# Shaping a nanobody against a bacterial DUF4440 protein

The target is a bacterial DUF4440 domain-containing protein: MKGNPAPAGDLYSKGDDVTLGNPFGPFAHGWKQVVETMEKAASYYRDGDAAGFENIAKRVTPELAYLVEVERLRSKVGGRSDVTPLALRVTTVFRPEDGLWKIVHRHADPITTTQPADSVLRR

The starting nanobody, numbered sequentially like the target, is: EVQLVESGGGLVQPGRSLTLSCAASGFTISDLLVGWYRQAPGKQRELVAAIYDGSIVYADSVKGRFTISRDNAKNSIYLQMNSLRPEDTALYYCAATDFSRGRDYWGQGTQVTVSS

Folding the sequences together gives this model.
Amino acid sequence: MKGNPAPAGDLYSKGDDVTLGNPFGPFAHGWKQVVETMEKAASYYRDGDAAGFENIAKRVTPELAYLVEVERLRSKVGGRSDVTPLALRVTTVFRPEDGLWKIVHRHADPITTTQPADSVLRR
Amino acid sequence: EVQLVESGGGLVQPGRSLTLSCAASGFTISDLLVGWYRQAPGKQRELVAAIYDGSIVYADSVKGRFTISRDNAKNSIYLQMNSLRPEDTALYYCAATDFSRGRDYWGQGTQVTVSS
């Protein structure tokens, strides 16, 4: 049973240039920060299960591949006792390393519906 | 019970052609990154060609000679290899990657040997 909806750590590049922006905080840069960020994010989910993927765009080039999608999942979040649906906008970028495609960047956020313009302001 | 099964390899003279086929069973390849990879003895595995949605990529060493294609109805991918050279000698693997679910599928490989 998956507690964390994000891709498993062995799918990531372990390089200094890997980046992760999950919905819980600022970007991580470099494998050490990325693994710390993934471990912290995993602690926020319980009883998670993937509910679906909506493909927006995907492409391969000689150096990179990318995937843009909406990930839909169900999970207990933040110590809550109820399983709740959630959706994330996700961009994932991949690079070949030793004959395998590895994640070099992932960005996920919960902004899957139209927001008021002032939602971009800091408070 | 999922598989990728390659076929069409063999021994061939330089300058000739071969077509490799790869049939997938137990899963659908239409939305996945699918491709051909090769490994010569003593070398690292390298990408030969890949398809992801409407985009296609080739290694520089095979551009203009090899063509990758996909037949979604047969759940299969192909590699047409023209103007074969001795340096194309390798074990050729078919692979599919489901980035959304974090899954890789690999075949066992088919040998291509280009030699007089």

All structures and effects here are computed predictions, and none has been confirmed by experiment.

## CDR2 along the target's strand and loop

The first design changes binder serine 55 to asparagine. The serine lies against target Arg59 and hydrogen-bonds to the backbone of target Val60. All told, the variant is predicted to bind about as strongly, so the starting sequence remains the template, the best design so far. Asparagine keeps both interactions, which probably explains the tie.

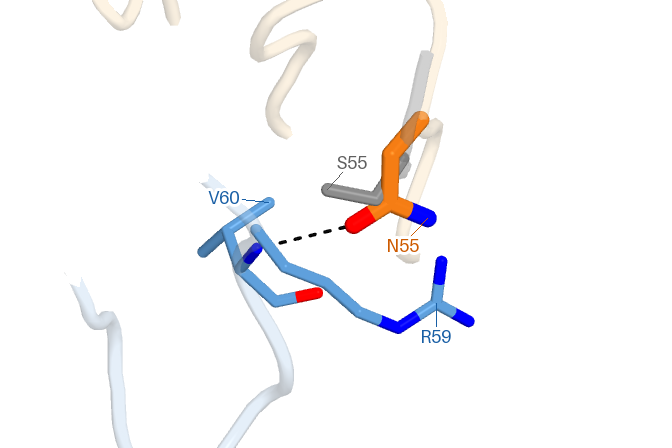
Serine 55 to asparagine, with the old side chain gray, the new one orange, and target Arg59 and Val60 blue. The close-ups each come from a single predicted structure, whose polar contacts are dashed; the description keeps to bonds found in a majority of the models.

Next we change binder valine 57 to alanine, where it meets target Val60, Thr61 and Pro62. Carrying alanine, the binder forms a far stronger predicted interaction and becomes the template. Alanine touches the same residues, while binder Arg45 and Phe99 gain contacts with target Gly99 and Ala65, respectively. A smaller side chain may let the surfaces settle closer.

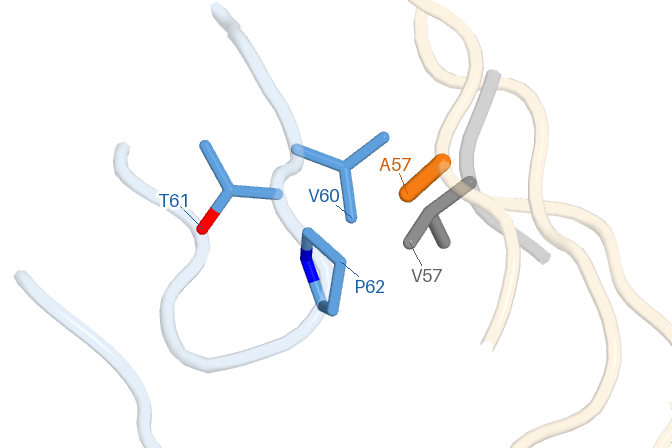
Valine 57 to alanine, beside target Val60, Thr61 and Pro62.

## CDR3 and the surface around target Phe53

One design combines tyrosine 52 to arginine, threonine 97 to valine, phenylalanine 99 to tryptophan and serine 100 to isoleucine. On the target, the tyrosine covers Lys58 through Val60, the threonine grazes Trp101, the phenylalanine meets Ala65, Phe94 and Trp101, and the serine contacts Phe53 and Glu69. Predicted affinity sinks far below the template's. No reliable bound arrangement emerges, so we cannot single out a cause.

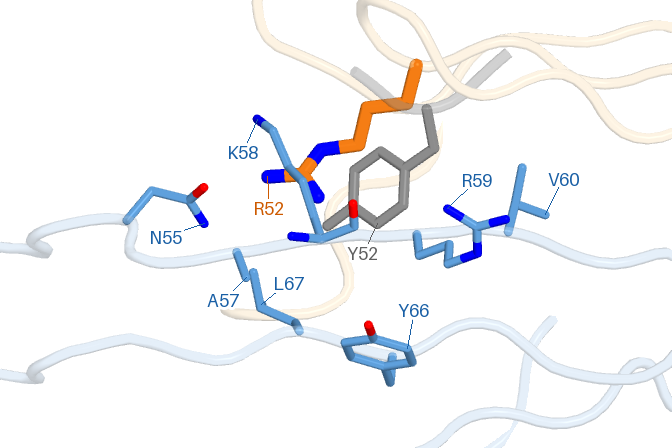
Tyrosine 52 to arginine, overlaid on the template's pose near target Lys58, Arg59 and Val60.

Now take binder serine 100 to histidine alone. The serine touches target Phe53 and hydrogen-bonds to target Glu69. Relative to the template, this seems to leave modelled complex formation unaffected, and it is not kept. Histidine preserves both interactions and also leans on Glu69. Contacts elsewhere come and go, but the two side chains apparently do the same job.

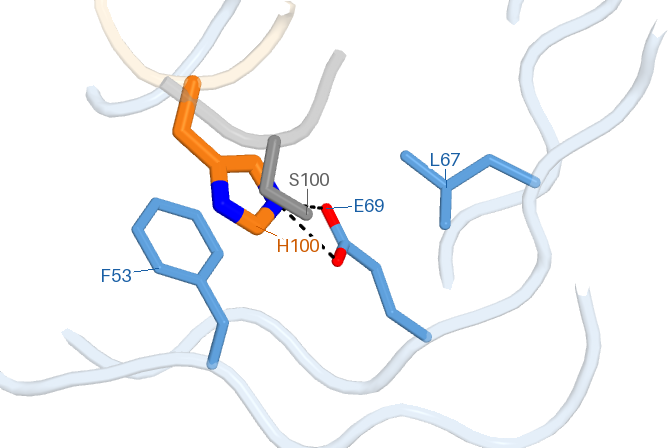
Serine 100 to histidine, beside target Phe53, Leu67 and Glu69.

Changing serine 100 to glycine removes the side chain facing target Phe53 and Glu69. According to the prediction, this variant binds far worse than the template. Glycine makes no lasting contact, and binder Arg101 also leaves Phe53. The missing hydrogen bond and a more flexible loop are plausible causes.

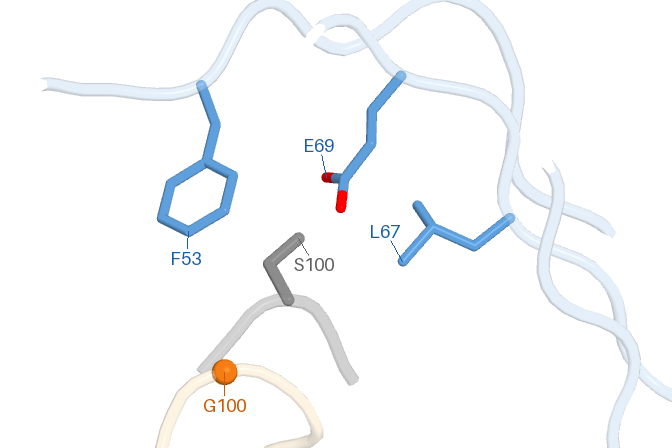
Serine 100 to glycine, beside target Phe53, Leu67 and Glu69.

The next design pairs threonine 97 to asparagine with serine 100 to histidine. The threonine only brushes target Trp101, while the serine engages target Phe53 and Glu69. Overall, the variant is predicted to bind more strongly, and both substitutions enter the template. Histidine again bonds to Glu69. Since it makes no difference alone, the gain probably depends on binder Asn97, perhaps in concert with it. Asparagine hardly reaches Trp101, so its contacts do not explain why.

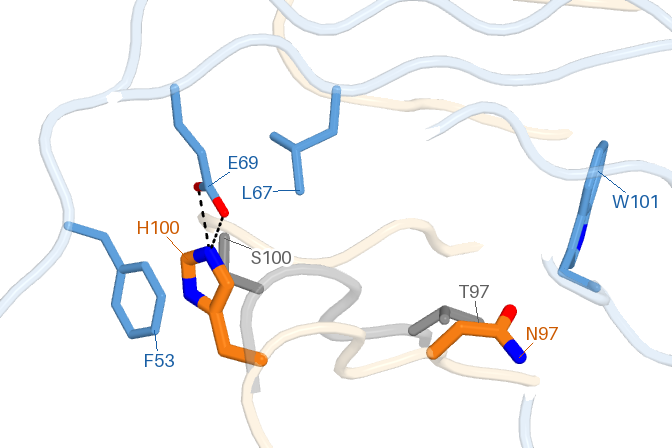
Serine 100 to histidine and threonine 97 to asparagine, with target Phe53, Glu69 and Trp101.

## The strand around target Arg59

Binder tyrosine 52 to phenylalanine removes a hydroxyl from the ring covering target Lys58, Arg59 and Val60. The computed interaction roughly matches that of the template, which stays. Phenylalanine holds these contacts and adds target Leu67, suggesting that the hydroxyl contributes little.

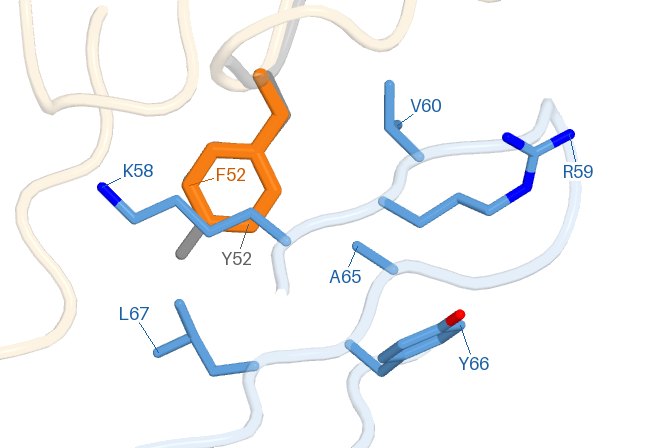
Tyrosine 52 to phenylalanine, among target Lys58 through Val60 and Ala65 through Leu67.

Tyrosine 52 to phenylalanine returns over the same strand, now with aspartate 104 to glutamate. The aspartate just reaches target Leu100. Predicted affinity stays about level, and neither substitution is kept. Phenylalanine again adds target Leu67 and the longer glutamate rests against Leu100, but these extra contacts seem to be worth little.

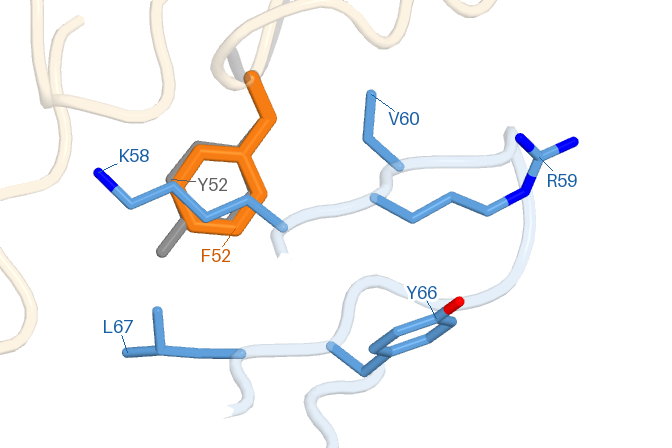
Tyrosine 52 to phenylalanine, near target Lys58, Arg59, Val60 and Leu67.

Binder serine 55 to glutamate puts a negative charge where the serine touches target Arg59 and bonds to the target's Val60 backbone. Relative to the template, this seems to disfavor complex formation in the model. Glutamate forms a salt bridge with Arg59, but the backbone bond disappears, as does one between binder Asp31 and target Lys58. The charge pair probably cannot repay those losses.

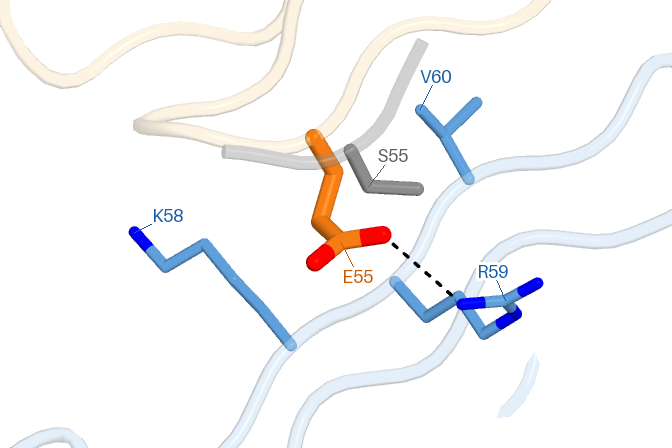
Serine 55 to glutamate, beside target Lys58, Arg59 and Val60.

## The CDR2 and CDR3 contact patches

Consider tyrosine 52 to glutamate, serine 55 to phenylalanine, alanine 57 to leucine and histidine 100 to leucine together. The first three positions line target Lys58 through Pro62, and the histidine meets target Phe53 and Glu69. The prediction has this variant binding far worse than the template, and its placement is uncertain. Lost hydrogen bonds, a lost ring or crowding could each contribute.

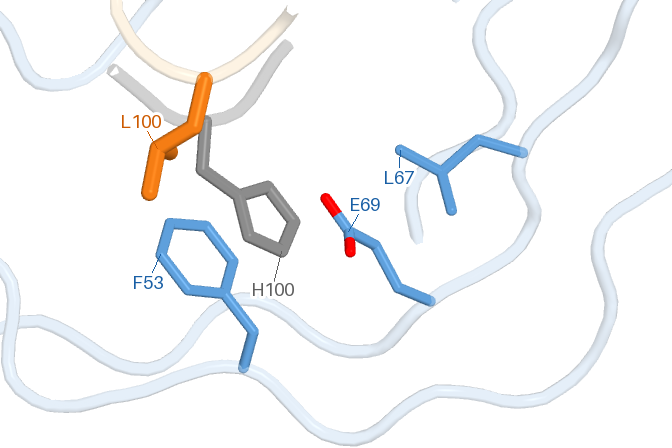
Histidine 100 to leucine, overlaid on the template's pose near target Phe53, Leu67 and Glu69.

Binder histidine 100 to tryptophan enlarges the ring that touches target Phe53 and bonds to target Glu69. On balance, the variant is expected to bind more weakly. Tryptophan spreads across target Ala50, Gly52, Phe53 and Glu71 but gives up Glu69. As with glycine, losing that hydrogen bond appears costly.

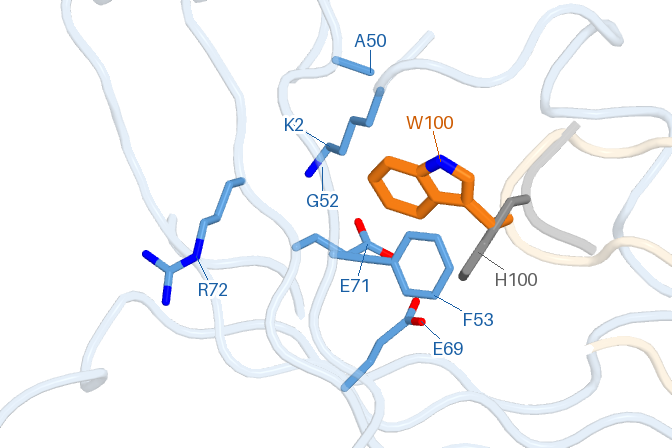
Histidine 100 to tryptophan, with target Ala50, Gly52, Phe53, Glu69 and Glu71.

Another design combines tyrosine 52 to phenylalanine, alanine 57 to valine, asparagine 97 to isoleucine and glycine 102 to serine. The first two positions cover target Lys58 through Pro62, and the others skim target Trp101 and Leu11, respectively. With these substitutions, the modelled interaction is far weaker than the template's. Phenylalanine adds target Leu67 and serine meets target Pro7 and Leu11, while binder Trp106 loses target Gly99. Earlier designs make positions 57 and 97 the likeliest causes, though neither is isolated here.

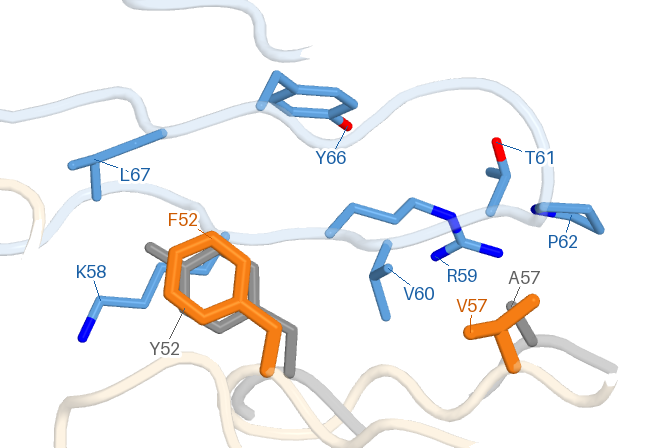
Tyrosine 52 to phenylalanine and alanine 57 to valine, along target Lys58 through Pro62.

## CDR1 and its neighboring loops

We next pair leucine 33 to serine with serine 55 to leucine. Binder Leu33 rests on target Trp101, and binder Ser55 engages target Arg59 and Val60. Computed affinity falls far below the template's. The model finds no dependable pose, possibly because a hydrophobic contact and a hydrogen bond are removed together.

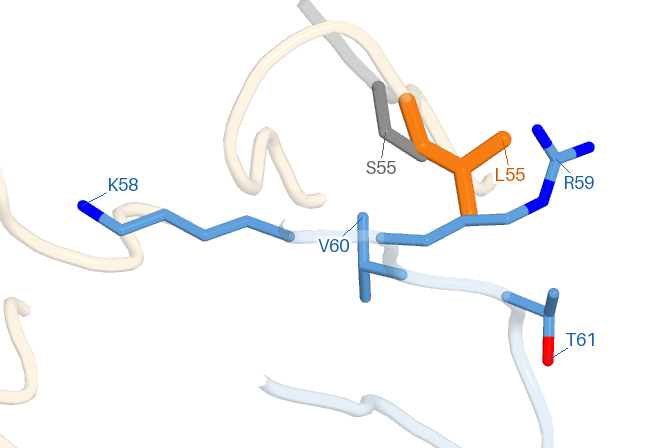
Serine 55 to leucine, overlaid on the template's pose near target Lys58 through Thr61.

Now combine valine 34 to leucine, tyrosine 52 to tryptophan, arginine 101 to lysine and aspartate 104 to threonine. The valine and arginine have no stable target contact, the tyrosine covers target Lys58 through Val60, and the aspartate grazes target Leu100. In the prediction, this set seems to favor complex formation, and it becomes the template. Tryptophan keeps the strand contacts and extends to target Ala65, Tyr66 and Leu67, although binder Asp31 loses its bond to Lys58. The other substitutions add no contacts, so the broader ring is a plausible but unproven cause.

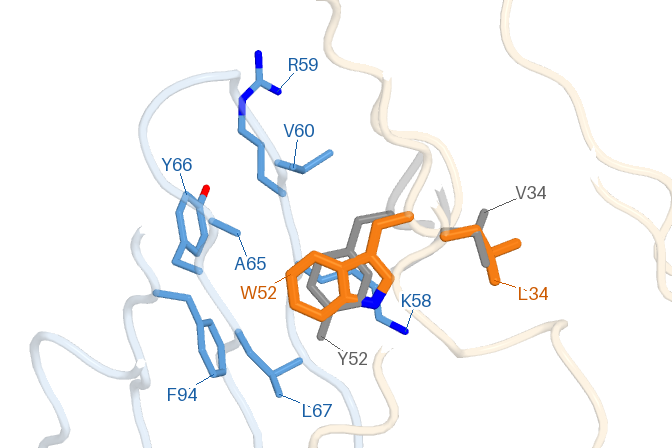
Tyrosine 52 to tryptophan and valine 34 to leucine, with target Lys58 through Val60 and Ala65 through Leu67.

## Around target Lys58 and Trp101

Tryptophan 52 to leucine comes with aspartate 53 to tryptophan. Binder Trp52 spans both target strands just described, and binder Asp53 touches target Lys58. According to the prediction, this variant binds far worse than the template. Leucine loses target Ala65 through Leu67, while the new tryptophan touches only Lys58. Both reduced coverage and the loss of a negative charge beside that lysine may matter.

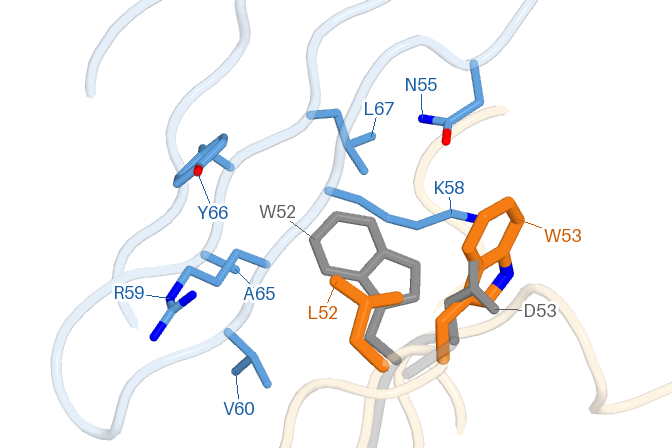
Tryptophan 52 to leucine and aspartate 53 to tryptophan, near target Lys58, Val60 and Leu67.

Aspartate 53 to tyrosine is paired with phenylalanine 99 to tryptophan. The aspartate adjoins target Lys58, and the phenylalanine sits against target Phe94 and Trp101. All told, predicted binding is far weaker. These contacts persist and tryptophan adds target Leu11, but binder Leu33 and Trp52 lose target Val60 and Arg59, respectively. Added bulk may shift the interface, or the aspartate's charge may again be missed.

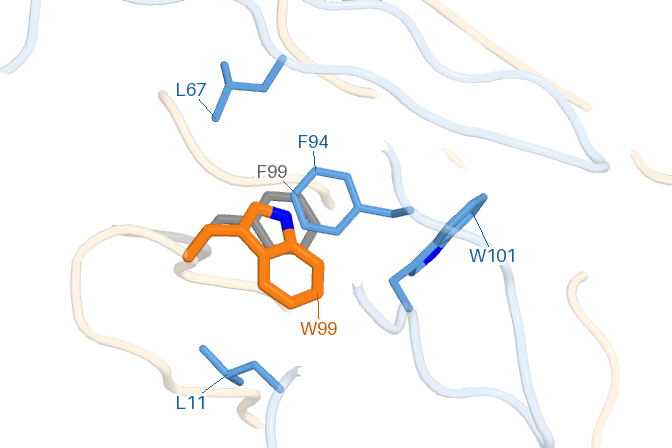
Phenylalanine 99 to tryptophan, among target Leu11, Leu67, Phe94 and Trp101.

## The whole interface

The best design carries Leu34, Trp52, Ala57, Asn97, His100, Lys101 and Thr104, and is predicted to bind far better than the starting nanobody: EVQLVESGGGLVQPGRSLTLSCAASGFTISDLLLGWYRQAPGKQRELVAAIWDGSIAYADSVKGRFTISRDNAKNSIYLQMNSLRPEDTALYYCAANDFHKGRTYWGQGTQVTVSS

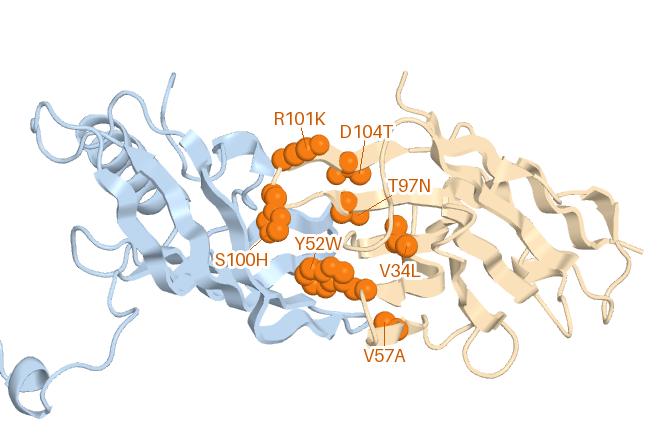
The final complex, with the target pale blue, the binder pale orange and the substituted side chains as orange spheres.

Along target Lys58 through Pro62, the predictions favor an aromatic ring at binder position 52, a small polar residue at 55 that bonds to the target's Val60 backbone, and a compact alanine at 57. In CDR3, they favor a hydrogen-bond partner for target Glu69 at position 100, with histidine alongside Asn97 doing best. The best model also retains binder Asp53 beside target Lys58, and binder Leu33, Tyr37 and Phe99 around target Trp101.

The predictions disfavor glutamate at binder position 55, extra bulk at 57, and glycine or tryptophan at 100. Large aromatics at 53 and tryptophan at 99 are suspect, though seen only in combinations. In these models, extra contact does not make up for losing the hydrogen bonds to target Val60 or Glu69.